Client: The target is a UBC core domain-containing protein from Mycosphaerellaceae.

Target sequence: MAQQRLTKELHDIESNPPKGISAAVMDEDVFEWLAKIEGAPGGQNYDLSLHMPKDYPSSPPKIGLVTKVKHSKVDANGAIDLEVLTKEGWRQSGTVRDVLEEIRDMLRG

Starting nanobody, numbered sequentially along the chain: DVQLQESGGGLVQAGGSLRLSCAASGSVSSLLMIGWWRQAPGKEREFVARIAIGNRINLADSVKGRFTISIDSAENTLALQMNRLKPEDTAVYYCFARRYRSYWGQGTQVTVSS

This is the structural model for those sequences.
């Protein structure tokens, strides 16, 4: 269930990537993703590591910034303070694409 | 769109060394990962080595201790140092990169004679 869902989500991102976002699985493991969010031209790119829970989509993905940034919603370890990433704010209808787009928007301002 | 060009392949005696290079058209820092795969005649393409974001390095078990992968940021090139080569390392070696999609080089032949 989770593996099939994540495989479809990855294919959808690959076929129609969100603007400025790229993603791939690590070691052919659909529960371990890498992503990059591109900044403005000449600006900073942001590297992310994603760990999908085995009960996905019942639980949210665990996403952290590998790139060190100074941002009010990002702590020193790269943890991202967004409601959608919390157990309380996550909905099973959510997707990795939607979360990545929200992180992109957060980083832009 | 990423263009990849391999070089450094050739014929070498077992026990010898080769260094492969891969030049990338865009900045390597914009990639999710870059690495090497190889394909021997009659076999499926197999993973050799990779560098991913966060400087995560992975090598196939069959090459650990013998191969080293690195990026030269100044030259924007990927290198594969292959030591203690064996006849079973004979293959076409492909540079591989991932951004929005997968990109492959044309391949360079490595032949290890006994």
């Amino acid at each position: 269930m989770a593996q099939q869902r994540l495989t479809k989500e990855l294919h959808d991102i690959e076929s129609n990537p969100p603007k400025g976002i790229s993603a791939a699985v690590m070691d052919e493991d659909v529960f371990e993703w890498l992503a990059k969010i591109e900044g403005a031209p000449g600006g900073q790119n942001y590297d992310l590591s994603l760990h999908m829970p085995k009960d996905y989509p019942s639980s949210p993905p665990k996403i952290g910034l590998v790139t060190k940034v100074k941002h009010s919603k990002v702590d020193a370890n790269g943890a991202i303070d967004l409601e959608v990433l919390t157990k309380e704010g996550w909905r099973q209808s959510g997707t990795v694409r939607d979360v990545l787009e929200e992180i992109r928007d957060m980083l832009r301002g | 769109d990423v263009q990849l060009q391999e070089s450094g392949g050739g014929l070498v005696q077992a026990g010898g060394s080769l260094r492969l290079s891969c030049a990338a058209s865009g900045s390597v820092s914009s990639l999710l990962m870059i690495g090497w795969w190889r394909q021997a005649p009659g076999k499926e393409r197999e993973f050799v080595a990779r560098i991913a974001i966060g400087n995560r390095i992975n090598l196939a078990d069959s090459v650990k201790g013998r191969f080293t992968i690195s990026i030269d940021s100044a030259e924007n090139t990927l290198a594969l140092q292959m030591n203690r080569l064996k006849p079973e390392d004979t293959a076409v070696y492909y540079c591989f990169a991932r951004r929005y999609r997968s990109y492959w080089g044309q391949g360079t032949q490595v032949t290890v004679s006994s």

Consultant: All the structures and binding effects here come from computation, not measurement.

Client: The first variant combines S29T and L32I in the binder's CDR1 with N58G in CDR2. S29 makes a backbone hydrogen bond to target K36, L32 rests on S22, A23, A24, L34, A35 and K36, and N58 grazes M26. Do these mutations damage the interface?

Consultant: No, they likely benefit binding, so this becomes the parent. T29 keeps the hydrogen bond, I32 covers S22, A23, A24 and L34, and G58 makes no lasting contact. Binder I53 gains target V66, while binder A52 leaves M26. Branched isoleucine may suit this largely nonpolar strand surface, but the credit cannot be assigned to any one mutation.

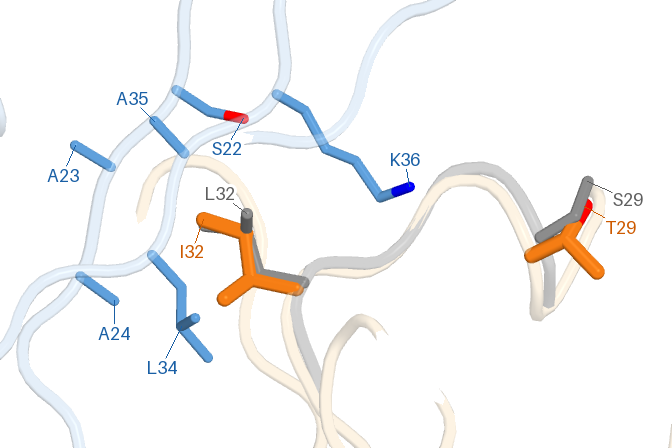
L32I and S29T are shown with target S22 to A24 and L34 to K36, with old side chains gray, new ones orange and target residues blue. The close-ups each come from a single predicted structure, whose polar contacts are dashed; the text counts only contacts that most of the models share.

Client: L31, in CDR1, only brushes target K36. In which direction does L31F shift affinity?

Consultant: Upward; predicted affinity rises, and F31 joins the parent. The ring also only brushes K36, so the contacts do not explain the gain.

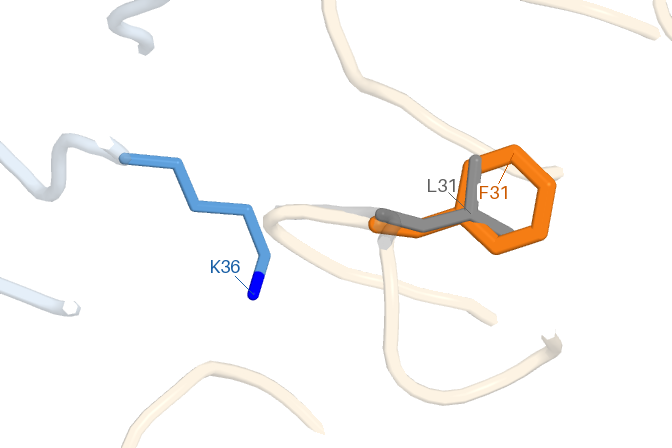
L31F is shown with target K36.

Client: T29 holds the backbone hydrogen bond to target K36. Would T29H bind better or worse than the parent?

Consultant: Neither; it is predicted to bind about the same, and the parent keeps T29. Histidine makes the same bond, as serine did, which suggests that the contact depends little on the side chain.

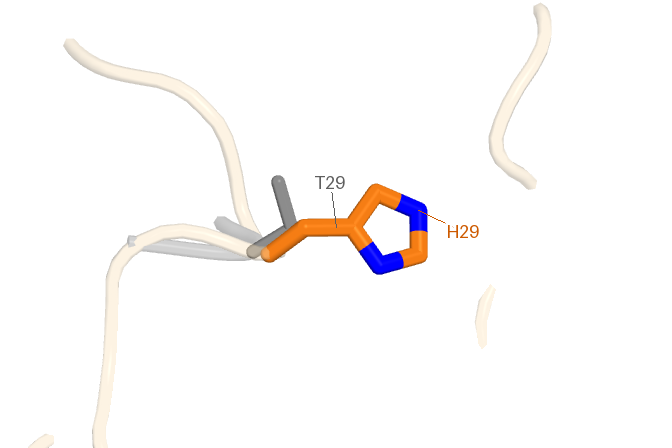
T29H is shown with no target residue near enough to draw.

Client: Y100, in CDR3, lies against target P17, I21 and S22 and hydrogen-bonds to E38. What is the predicted binding consequence of Y100G?

Consultant: Decline. Glycine only skims E14, S22 and A23, and neighboring binder R99 loses its salt bridge to E38. Tyrosine probably supplies both a broad packing surface and a polar tip, while steadying the loop around it.

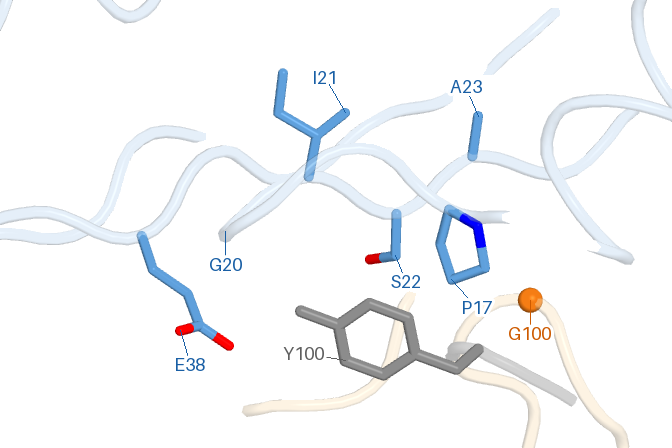
Y100G is shown with target P17, G20, I21, S22, A23 and E38.

Client: Y100V puts a small hydrophobic side chain in place of that same ring and hydroxyl. Does it improve, impair or maintain binding?

Consultant: It likely impairs binding. Valine retains only the P17 contact, and the R99 salt bridge disappears again. It seems too short to cover the patch, and it has no hydroxyl to offer E38.

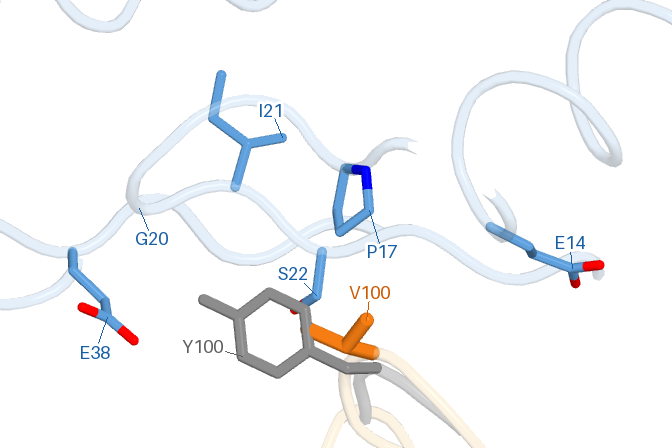
Y100V is shown with target E14, P17, G20, I21, S22 and E38.

Client: Take R50K, I53H and Y100N together. In CDR2, R50 forms a salt bridge with target D27, and I53 sits against L34, K36, D47 and V66. Y100 spans P17 to E38 as before. Will this variant engage the target more strongly?

Consultant: No, far less strongly by prediction, and the binder has no reliable placement. Lysine keeps the positive charge, but the other mutations put polar groups where hydrophobic surfaces made contact. That may be the cause, though their effects cannot be separated.

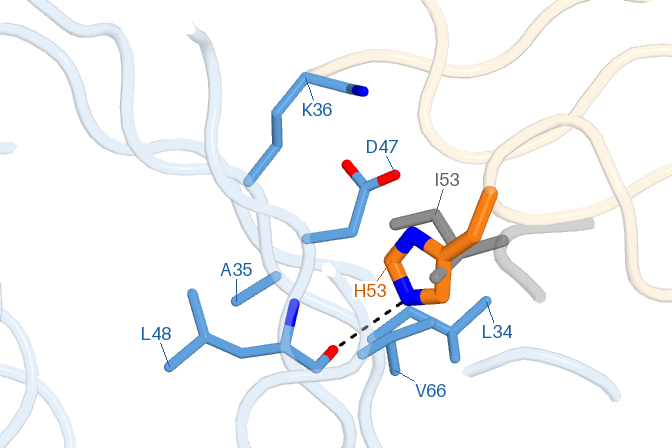
I53H is shown with target L34, A35, K36, D47, L48 and V66.

Client: Does I53N alone, replacing the isoleucine against target L34, K36, D47 and V66, damage the interface?

Consultant: Yes, binding likely suffers severely, and no dependable complex emerges. Asparagine is close in size but polar. I infer that the surface formed by L34, V66 and the hydrocarbon stem of K36 needs a nonpolar partner.

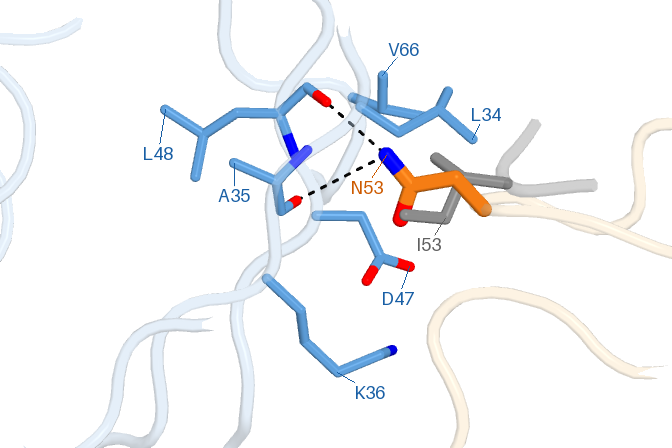
I53N is shown with target L34, A35, K36, D47, L48 and V66.

Client: The parent's I32 contacts target S22, A23, A24, L34 and K36. Which way does I32V move affinity?

Consultant: Downward; affinity likely drops sharply, and the binding position becomes uncertain. Valine keeps the branching but is one carbon shorter. Beside the small target alanines, that extra reach may be needed to fill the space.

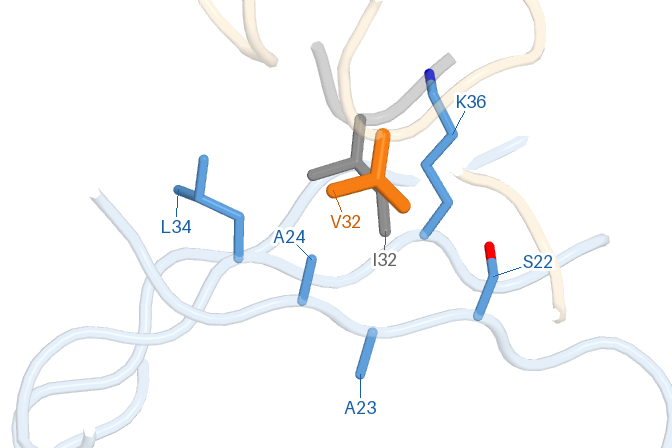
I32V is shown with target S22, A23, A24, L34 and K36.

Client: Consider F31L, I32M and Y100F. F31 grazes target K36, I32 covers the patch around A23 and L34, and Y100 meets P17, I21, S22 and E38. Is this better or worse than the parent?

Consultant: Far worse in the prediction, with no convincing arrangement of the complex. F31L undoes an earlier gain, methionine is unbranched and flexible, and phenylalanine lacks the hydroxyl for E38. Any of these could contribute, and staying hydrophobic is apparently not enough.

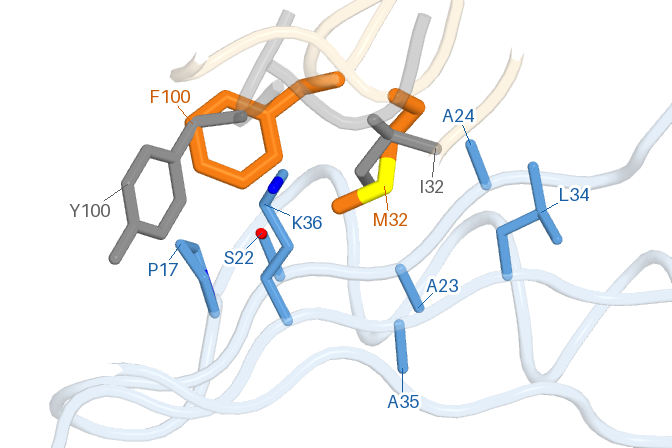
I32M and Y100F are shown with target P17, S22 to A24 and L34 to K36.

Client: T29V, I32V and I53R change the residue bonded to target K36 and both isoleucines that contact L34. What is the predicted effect on binding?

Consultant: Collapse. The binder finds no well-defined position. I32V alone already causes a large predicted loss, so this says little about the other mutations, although arginine at 53 would bring a positive charge near target K36.

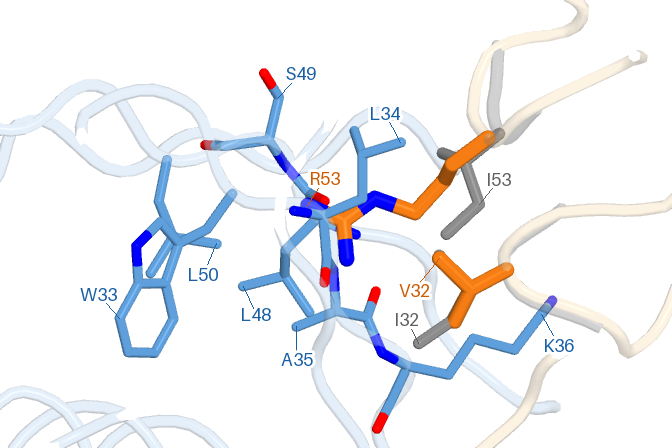
I32V and I53R are shown with target W33 to K36 and L48 to L50, with the variant laid onto the parent's pose.

Client: R99, in CDR3, forms a salt bridge with target E38. Do you estimate that R99W improves, impairs or maintains binding?

Consultant: It likely impairs it. Tryptophan makes only glancing contact with S22, K36 and E38. Binder R98 gains a hydrogen bond to the backbone of target A23, but that apparently does not make up for the lost charge pair.

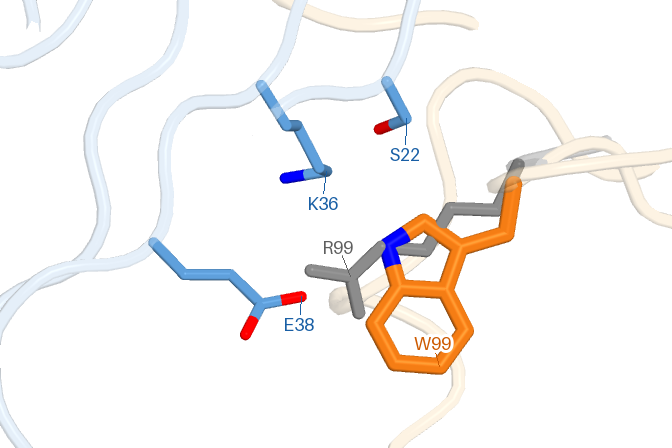
R99W is shown with target S22, K36 and E38.

Client: G54, in CDR2, just reaches target V66. Will G54A let the binder engage more strongly?

Consultant: No, it is expected to bind much less strongly. Alanine still only grazes V66, while binder I53 loses its contact with V66 and R99 its bridge to E38. Glycine allows backbone angles that other residues resist, so the added methyl may reshape the loop and shift the binder.

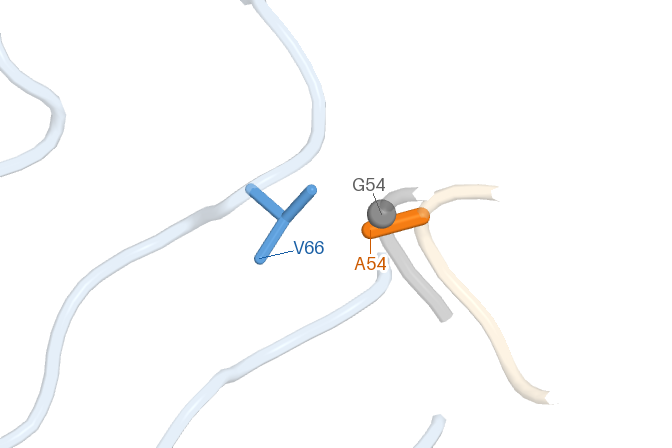
G54A is shown with target V66.

Client: R98P, R99G and Y100H all fall in CDR3. R98 lies against target E14 and A24 and forms a salt bridge with E14, R99 pairs with E38, and Y100 contacts P17, I21, S22 and E38. Do they damage the interface?

Consultant: Yes, binding likely suffers greatly, with no trustworthy pose. Both arginines facing target glutamates are gone along with the tyrosine, and proline followed by glycine may alter the loop's shape. The share due to each is unknown.

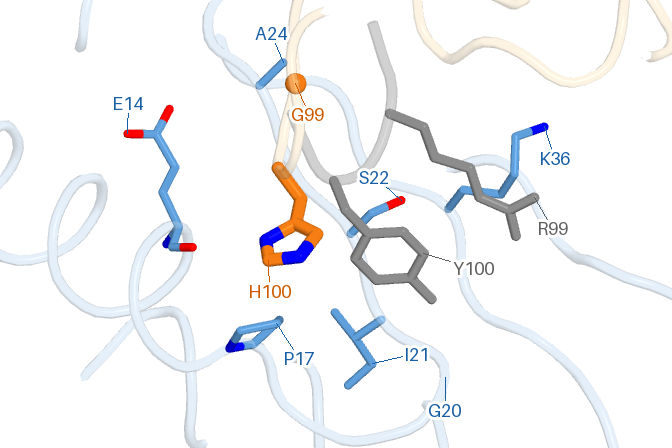
Y100H and R99G are shown with target E14, P17, G20, I21, S22, A24 and K36.

Client: Y100R places a positive charge where the tyrosine touches target P17, I21 and S22 and bonds to E38. In which direction does affinity go?

Consultant: Steeply downward, by prediction. Arginine reaches P17 and S22 but does not pair with E38, and R99 loses its own bridge, as with glycine and valine here. The site seems to favor tyrosine's shape, and another positive charge beside R98 and R99 may further unsettle the loop.

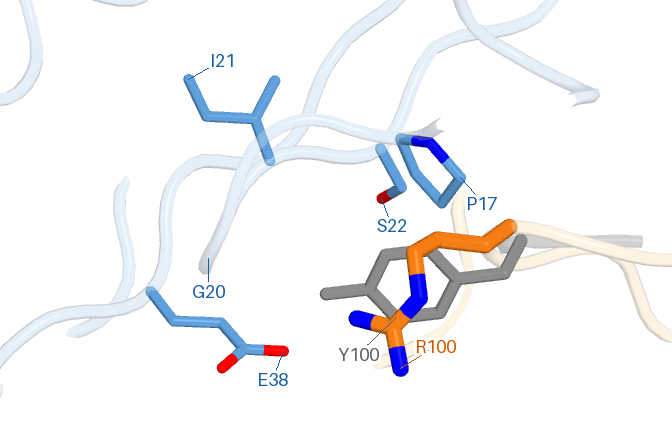
Y100R is shown with target P17, G20, I21, S22 and E38.

Client: S30, in CDR1, lightly touches target K36. Would S30T bind better or worse than the parent?

Consultant: Much worse, according to the modelling. Threonine makes only faint contact with K36 and N45, which does not account for so large a loss.

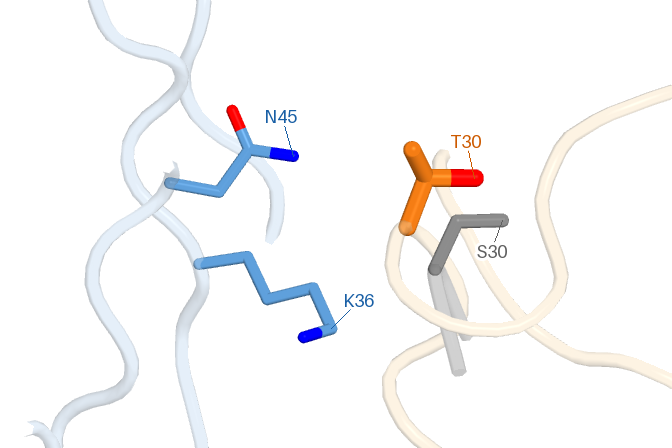
S30T is shown with target K36 and N45.

Client: R99S swaps the arginine paired with target E38 for a small polar residue. What is the expected consequence for binding?

Consultant: Decline, and a large one. Serine only brushes S22 and A23, and binder Y100 loses I21, S22 and its hydrogen bond to E38. R99 and Y100 appear to support each other. Tryptophan at 99 also removes the charge but spares the tyrosine's contacts, which may explain its smaller predicted loss.

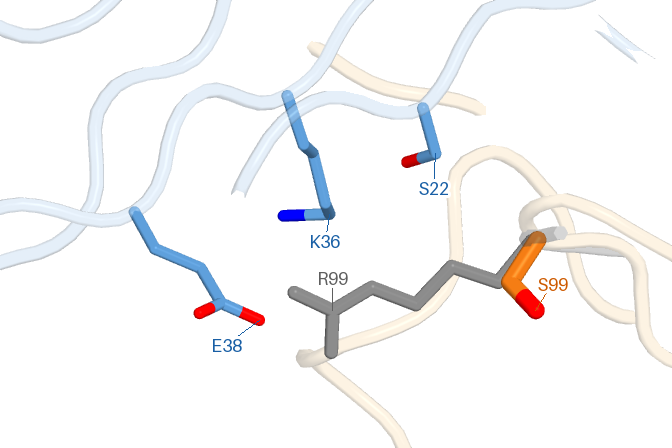
R99S is shown with target S22, K36 and E38.

Client: Which design comes out best overall?

Consultant: The parent carrying S29T, L31F, L32I and N58G. It is predicted to bind far better than the start, with moderate confidence in the modelled interface.

Final sequence: DVQLQESGGGLVQAGGSLRLSCAASGSVTSFIMIGWWRQAPGKEREFVARIAIGNRIGLADSVKGRFTISIDSAENTLALQMNRLKPEDTAVYYCFARRYRSYWGQGTQVTVSS

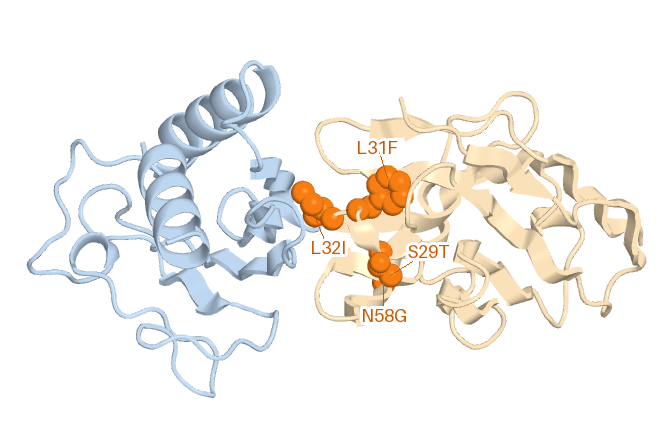
The whole final complex is shown with the target pale blue, the binder pale orange and the side chains that differ from the start as orange spheres.

Client: What does this target want from a binder?

Consultant: The predictions favor well-fitted hydrophobic side chains on its strands: isoleucine at binder 32 against target S22 to A24, L34 and K36, and isoleucine at 53 against L34, K36, D47 and V66. They also favor R99 and Y100 together at target E38, with the tyrosine covering P17, I21 and S22.

Binder R98 pairs with target E14, R50 pairs with D27, and R56 contacts M26 and S49, though none is tested alone. Position 29 accepts threonine or histidine, and phenylalanine is preferred to leucine at 31.

The predictions argue against shortening I32, making 53 polar, or replacing R99 or Y100. They also favor keeping S30 and G54, where a single added methyl is costly despite how little either residue touches the target.